Student: The target is a ricin B lectin domain-containing protein from leotiomyceta, possibly just one domain of it: MPGPADGVYYIRNVATQTAVTADTSSPNPKLVGSQLRWDRLKAQKFAVKTIDKDIYIITHVETGRVVDLFNSEAKNLTPIITFPLHWGKNQKWEFASTGSANTYSIKSVSSGGYLDLTGSNPADGTAIINYQGTGNNNQKWEFQAV

The starting design is a 77-residue minibinder: DDEEDIESMREYLKMAKAGVFDLSPEAERLFEEFLAARLRGESQEVLKRLDREHNRAQLKHLGKNNKGWREVYRRAR

Folding the sequences together gives this model.
């Protein structure tokens, strides 16, 4: 089952409809879930590029930094951040279909953990973390082409 | 940058009208006013007020329609 075509997307959590958002106020900001807003769209655009079968690099368009598992730590609750591309396994992500259109789980090649919106919390600024696979909707992400 | 902002506002409204995310009819109408005011060159005071009114309407909508979201939202504070 193919993942998304290479391109630019808003990436929204299935549980909350909030979008992956990078805070650009620090060099390597944590990724958070926040509502789509007209004045946030630049921070909410991610370029997805296939580098091998079902393996992707995810680039934050505004900053050019890639989605990165902090220090390659495999433990639950480890932050997901943006960081300069260095091609480590902690910057490589395996997408798998969830059975719904344009919707995927996103698993770290480094840890085997998933992109997880903490507590399925719809509040702006909710942390996106590495967490063991649960099958819950807060680990499912819908890709909306820009 | 006015052109970039207007482009973003148009993109946001287009997604809302296509049902990409849940925007209440009141919040959508207020955002349309906001965009129109921006295009007319209204003052920053008017634009900030309309953006706040739009955002307030949307937050009220989310609070009414999702009690579970309200409880989760409070816990996240």
């Amino acid at each position: 089952m193919p993942g998304p075509a290479d391109g630019v997307y808003y990436i929204r959590n299935v549980a909350t409809q909030t979008a992956v958002t990078a805070d650009t106020s620090s060099p390597n900001p944590k990724l958070v879930g926040s509502q789509l807003r007209w004045d946030r769209l630049k921070a909410q655009k991610f370029a997805v590029k296939t580098i091998d079968k079902d393996i992707y690099i995810i680039t934050h368009v505004e900053t050019g930094r890639v989605v990165d598992l902090f220090n390659s730590e495999a433990k639950n609750l480890t932050p997901i951040i943006t960081f300069p591309l260095h091609w480590g396994k902690n910057q490589k992500w395996e997408f798998a279909s969830t059975g719904s259109a344009n919707t995927y789980s996103i698993k770290s090649v480094s840890s085997g953990g998933y992109l997880d919106l903490t507590g399925s919390n719809p509040a702006d600024g909710t942390a996106i973390i590495n967490y063991q696979g649960t099958g819950n909707n807060n680990q499912k992400w819908e890709f909306q082409a820009v | 940058d006015d052109e970039e902002d207007i482009e973003s506002m148009r993109e946001y409204l287009k997604m809302a009208k296509a049902g990409v995310f849940d925007l209440s009819p009141e919040a959508e109408r207020l955002f349309e006013e906001f965009l129109a005011a921006r295009l007319r060159g209204e003052s920053q005071e008017v634009l900030k007020r309309l953006d706040r009114e739009h955002n307030r309407a949307q937050l009220k909508h989310l609070g009414k329609n999702n009690k579970g979201w309200r409880e989760v939202y409070r816990r996240a504070r």

Where do they meet?

Tutor: The site includes the target's loop from Q35 to D39, helical L41 and K42, strand residues Y10, R12 and Q144, and loop residue P122. The binder lays helix 1 across it, with further contacts from a loop and three other helices. All structures and outcomes here are computed predictions, not measurements.

Student: We begin with F31→M in the binder's helix 2, where the phenylalanine rests against the target's W38. What happens?

Tutor: The substitution is predicted to diminish binding, and the mutant has no reliable placement on the target. A flexible methionine probably supports the tryptophan less well than a rigid aromatic ring.

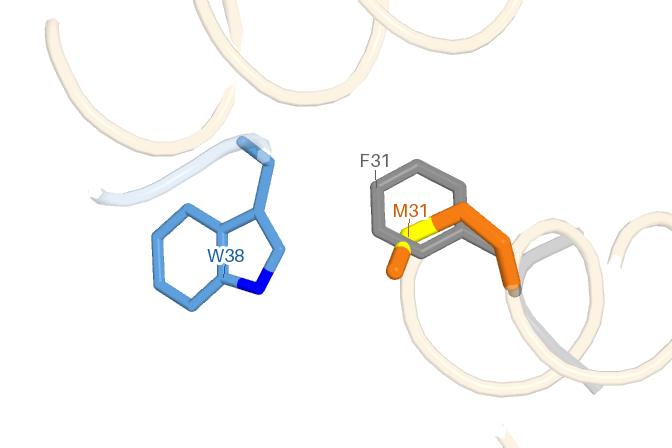
Binder F31→M near target W38, with the old side chain in gray, the new one in orange and target residues in blue. Only one of the repeated predictions is pictured each time, with dashes for its possible hydrogen bonds; the text follows the consensus of the predictions, so the two can differ.

Student: What about M9→H in helix 1? That methionine also lies against the target's W38.

Tutor: It brings a large predicted gain and becomes the incumbent, the best design so far, on which further mutants are built. H9 still touches W38, now joined by binder S8. Binder W69 adds a hydrogen bond to the target's T16 backbone and packs against T18, while binder E4 and Y12 lose packing on target K42 and L36, respectively. The gain may reflect this wider resettling more than histidine itself.

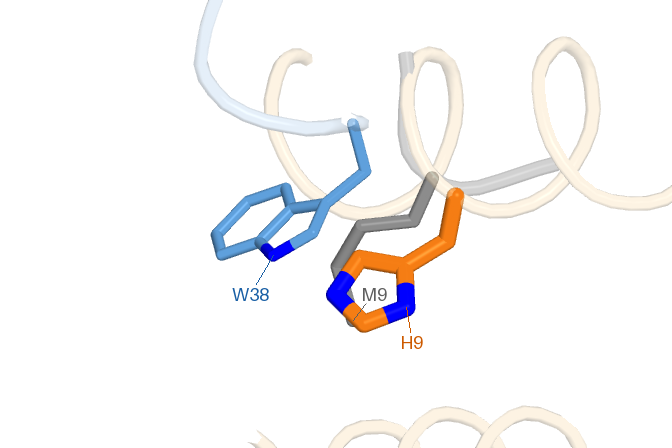
Binder M9→H beside target W38.

Student: Binder E11 hydrogen-bonds to target Y10, packs against L41 and forms a salt bridge with K45. How does E11→D fare?

Tutor: It is predicted to bind far worse, with no dependable docking. Aspartate keeps the charge but is one carbon shorter, so it probably cannot reach both polar partners.

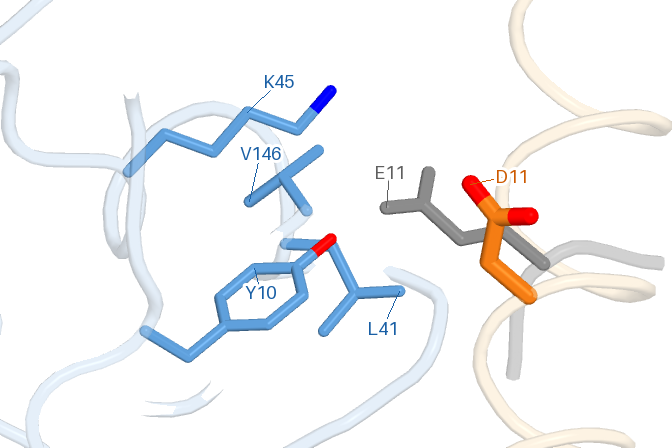
Binder E11→D with target Y10, L41, K45 and V146.

Student: Suppose we combine D5→A and L59→Q. Binder D5 lies against target W38, and L59, in helix 3, only grazes Q35.

Tutor: That is a large predicted loss, leaving the binding arrangement uncertain. Alanine may cover too little of W38, or glutamine may disturb the binder's own packing. The two effects cannot be separated.

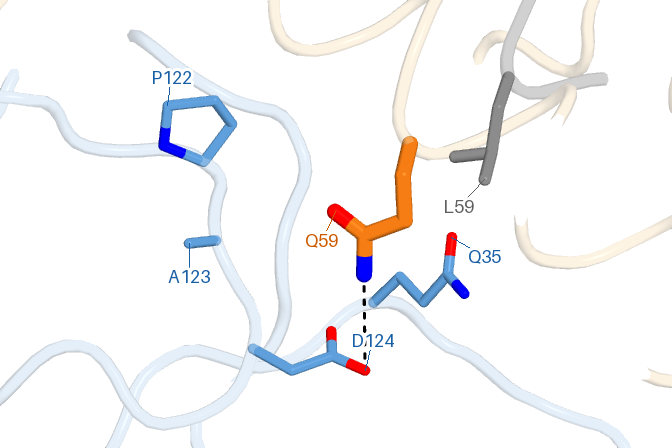
Binder L59→Q with target Q35, P122, A123 and D124.

Student: And S8→N with L59→E? Binder S8 sits against target W38, while L59 has that faint contact with Q35.

Tutor: Together they are predicted to diminish binding sharply, and no convincing complex emerges. Asparagine might crowd W38, or a charge might be unwelcome in place of leucine. Both mutants that make position 59 polar fare poorly, but each carries another substitution.

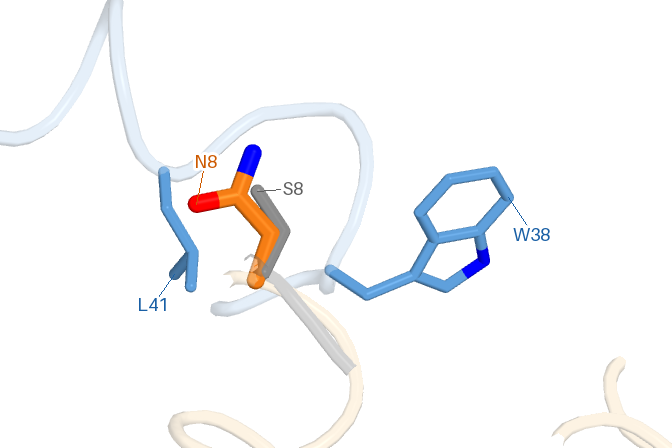
Binder S8→N near target W38 and L41.

Student: Binder Q44, in helix 3, has no consistent contact with the target. What does Q44→K do?

Tutor: The mutant is predicted to bind much worse and has no well-defined pose. The contacts do not explain this result.

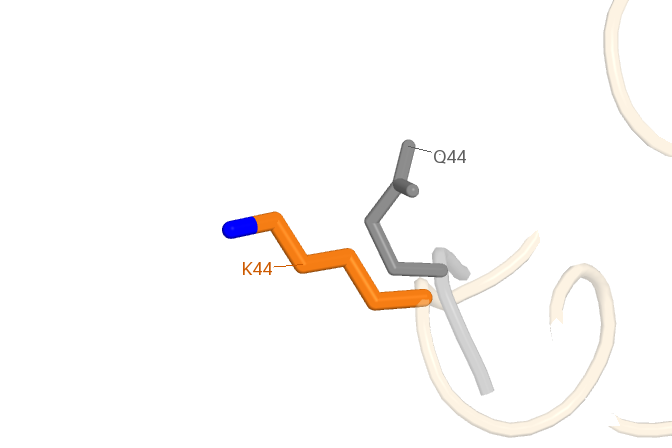
Binder Q44→K, with no target residue near enough to be drawn.

Student: Take Y12→S with Q58→R. Binder Y12 lies against target R37 and W38, and Q58 brushes Q35.

Tutor: The predicted loss is large, and the binder's position becomes uncertain. Serine removes a broad ring suited to lying along arginine and tryptophan, which is a plausible cause, although the added arginine could contribute.

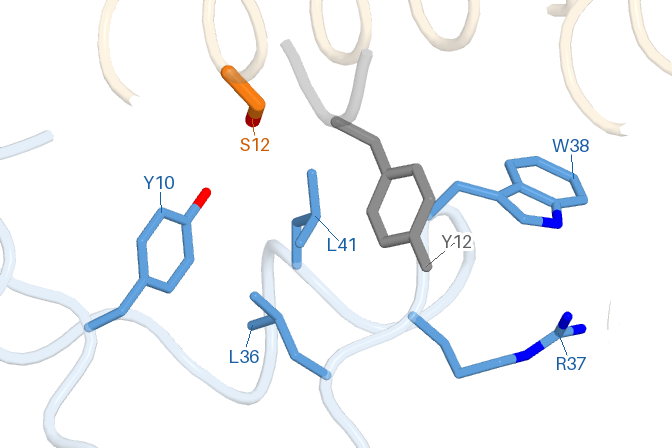
Binder Y12→S, overlaid on the incumbent's pose, with target Y10, L36, R37, W38 and L41.

Student: In the binder's loop, V20 makes a backbone hydrogen bond to target R12 and packs against Q144. What comes of V20→A?

Tutor: It is predicted to diminish binding. The hydrogen bond survives, but the Q144 contact goes. Alanine is apparently too small to reach it, suggesting that side-chain packing matters here alongside the backbone bond.

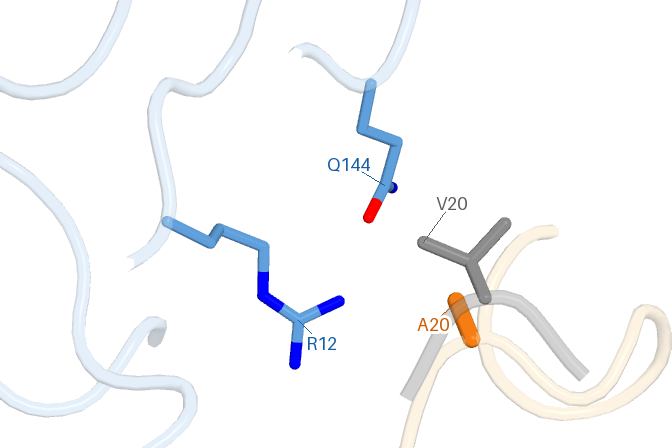
Binder V20→A with target R12 and Q144.

Student: What if F31→M is made in the incumbent, with H9 present? Binder F31 still rests against target W38.

Tutor: Here it gives a large predicted loss, again without a trustworthy pose. The same direction in both backgrounds strengthens the inference that this spot suits an aromatic ring.

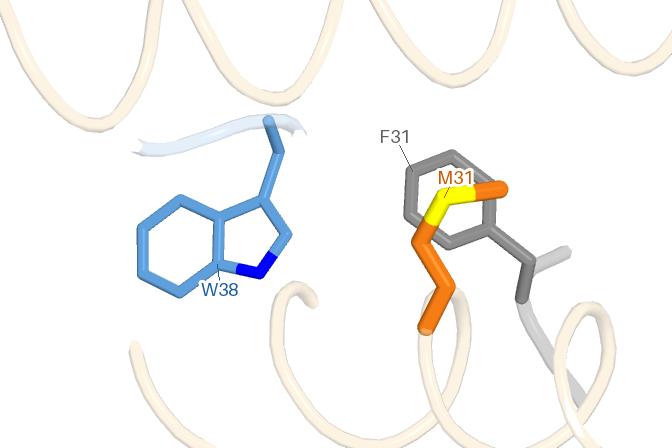
Binder F31→M near target W38.

Student: Consider Y12→L with F34→W. Binder Y12 touches target R37 and W38, and F34, in helix 2, also touches W38.

Tutor: This pair is predicted to bind far worse, with no settled docking. Leucine lacks tyrosine's flat face, and tryptophan may overfill position 34. Either could be responsible.

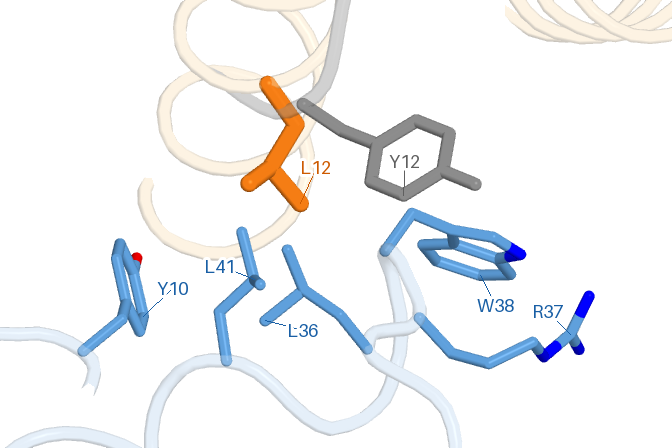
Binder Y12→L, overlaid on the incumbent's pose, with target Y10, L36, R37, W38 and L41.

Student: How about N55→A with W69→Y? Binder N55 hydrogen-bonds to target Q35. W69, in helix 4, bonds to the target's T16 backbone and packs against T18, Q35 and P122.

Tutor: The result is a predicted loss. A55 gives up the hydrogen bond and only skims target R37. Y69 keeps the T16 bond and the Q35 and P122 contacts but misses T18, and binder V72 loses its packing on P122. Both the missing amide and the smaller ring may cost something.

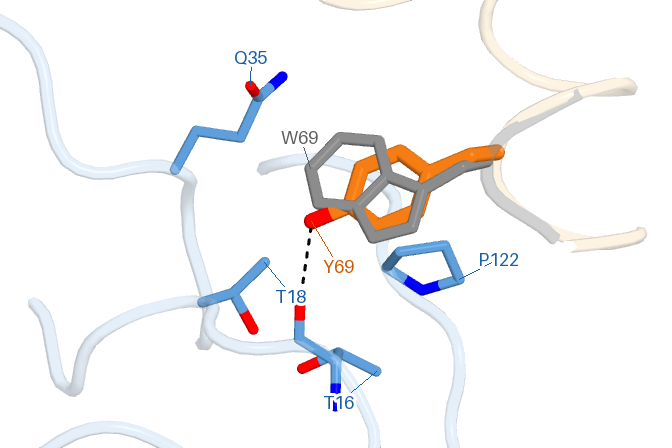
Binder W69→Y with target T16, T18, Q35 and P122.

Student: Binder M15 nestles against target Y10, L36 and L41. What is the outcome of M15→W?

Tutor: It is predicted to diminish binding greatly, and the mutant cannot be placed with confidence. Methionine can bend to fit among those hydrophobic side chains, whereas tryptophan is probably too bulky and rigid.

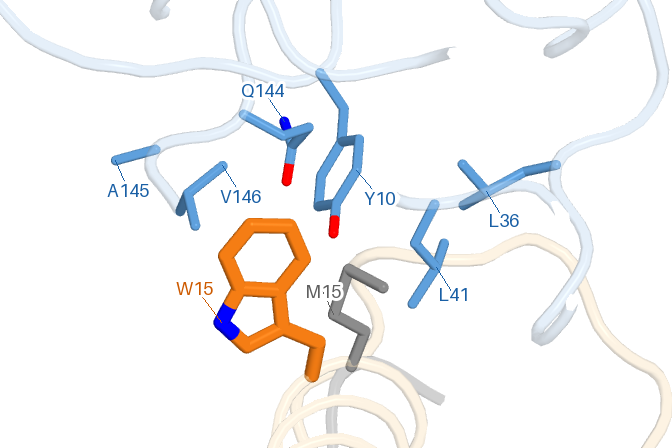
Binder M15→W, overlaid on the incumbent's pose, with target Y10, L36, L41, Q144, A145 and V146.

Student: Now combine D5→M, W69→T and V72→F. Binder D5 touches target W38, W69 meets T16, T18, Q35 and P122, and V72 lies against P122 and A123.

Tutor: A large predicted loss follows, with no credible arrangement of the complex. Threonine probably cannot span the tryptophan's patch, and phenylalanine may crowd the target's loop. The change at position 5 could matter too, so no single substitution takes the blame.

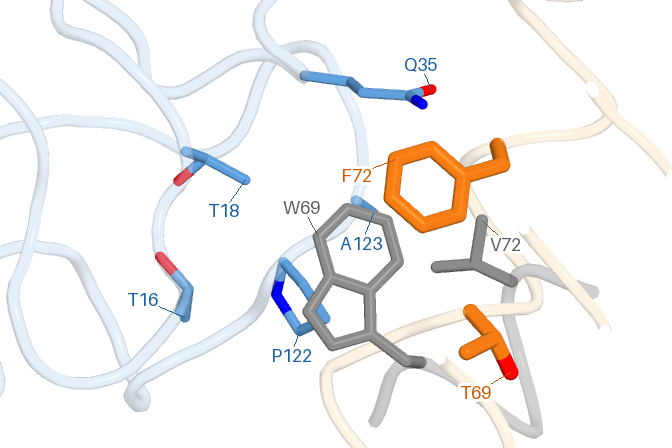
Binder W69→T and V72→F, overlaid on the incumbent's pose, with target T16, T18, Q35, P122 and A123.

Student: What about V20→I with F34→L? Binder V20 has its backbone bond to target R12 and its contact with Q144, and F34 lies against W38.

Tutor: The pair is predicted to boost binding and becomes the incumbent. I20 preserves both interactions, while L34 only grazes W38. Isoleucine may fit Q144 more fully, consistent with alanine's predicted loss, but leucine could also be helping.

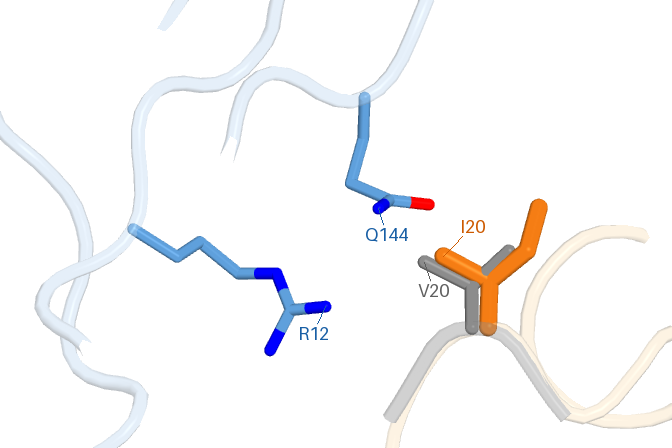
Binder V20→I with target R12 and Q144.

Student: Take E4→D, H9→M and R56→Y together. In the incumbent, binder E4 packs against target K42 and forms a salt bridge with it, H9 touches W38, and R56 has no regular target partner.

Tutor: This mutant is predicted to bind better and takes over as incumbent. D4 keeps both interactions with K42, M9 touches W38, and Y56 still has no steady partner. Binder S8 loses its packing on W38. These contacts do not explain the gain, but methionine's return shows that histidine is not required at position 9 in this background.

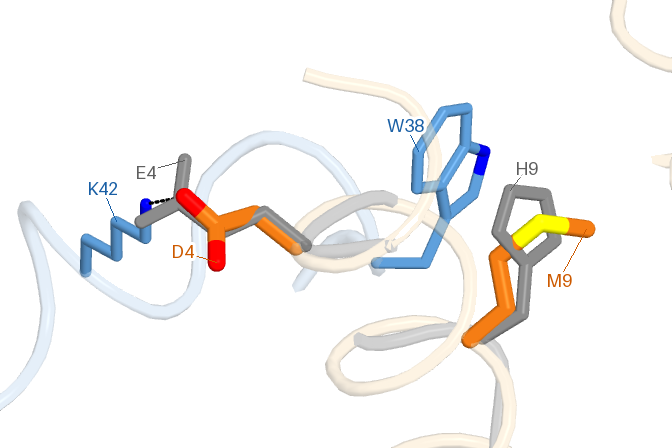
Binder E4→D and H9→M with target W38 and K42.

Student: Binder V72 rests against target P122 and A123. How does V72→A fare?

Tutor: It is predicted to bind much worse. A72 has no lasting target contact, so valine's branched side chain probably helps hold helix 4 against that loop.

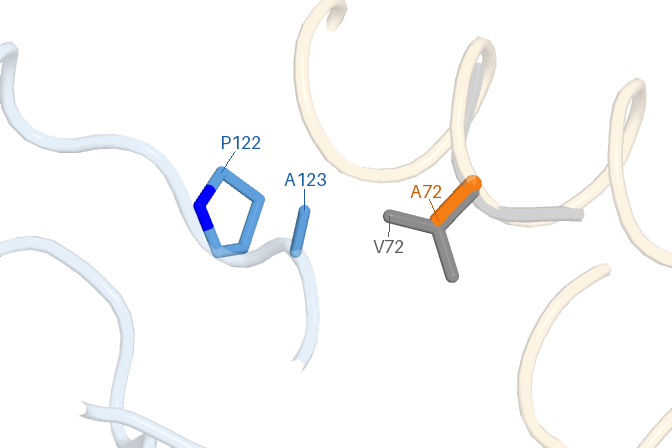
Binder V72→A with target P122 and A123.

Student: And S8→N, I20→V and N55→A together? Binder S8 brushes target W38 and L41, I20 engages R12 and Q144, and N55 hydrogen-bonds to Q35.

Tutor: They are predicted to diminish binding, so the incumbent stays. N8 lightly touches target W38, L41 and K42, and V20 retains both partners. A55 again loses the Q35 bond and just skims R37. That bond is a reasonable suspect, though N55→A never appears alone.

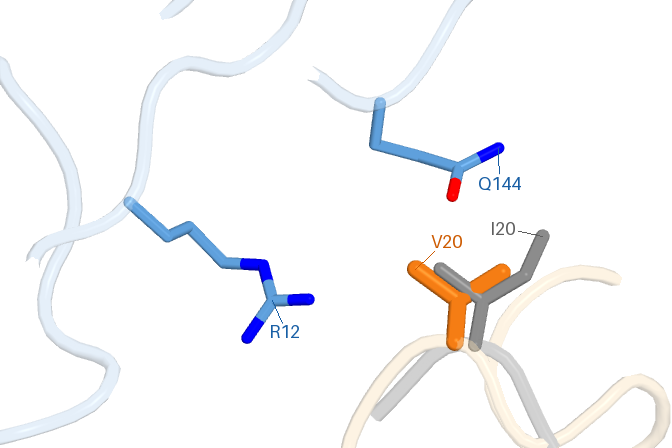
Binder I20→V with target R12 and Q144.

Student: Which design is best overall?

Tutor: The one carrying E4→D, V20→I, F34→L and R56→Y, with position 9 back to methionine. It is predicted to bind far better than the start, with a confidently modelled interface. Its sequence is: DDEDDIESMREYLKMAKAGIFDLSPEAERLFEELLAARLRGESQEVLKRLDREHNYAQLKHLGKNNKGWREVYRRAR

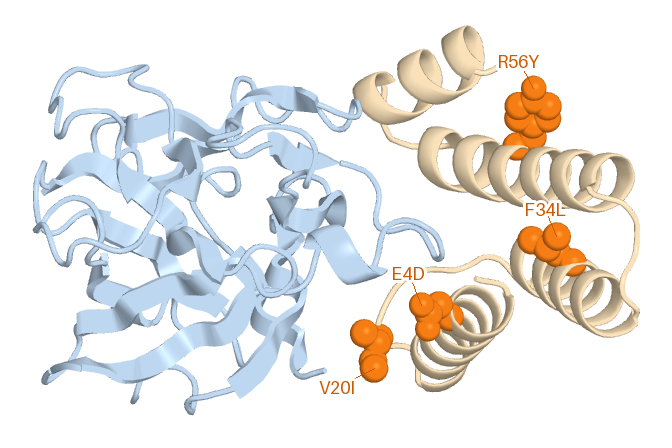
The whole final complex, with the target in pale blue, the binder in pale orange and side chains that differ from the start as orange spheres.

Student: So what does this target want from a binder?

Tutor: The predictions favor surrounding target W38 with the binder's aromatic F31 and Y12, along with D5 and either methionine or histidine at 9. Binder D51 hydrogen-bonds to W38 and forms a salt bridge with R37, and F21 covers L36, though neither binder residue is varied here. Target K45 and Y10 suit a full-length glutamate at binder position 11, whereas K42 accepts either acidic residue at 4. The hydrophobic patch around target Y10 and L41 suits a flexible methionine at 15.

Toward the edges, the predictions favor isoleucine or valine at binder position 20 against target Q144, and valine at 72 against P122 and A123. They also lean toward tryptophan at 69 and an asparagine at 55 that bonds to target Q35, although that evidence comes from combined substitutions.

In the binder, they argue against shortening E11, trimming 20 or 72 to alanine, putting methionine at 31 or tryptophan at 15, and, for unexplained reasons, lysine at 44. Less certainly, they disfavor removing the ring at 12 or making 59 polar.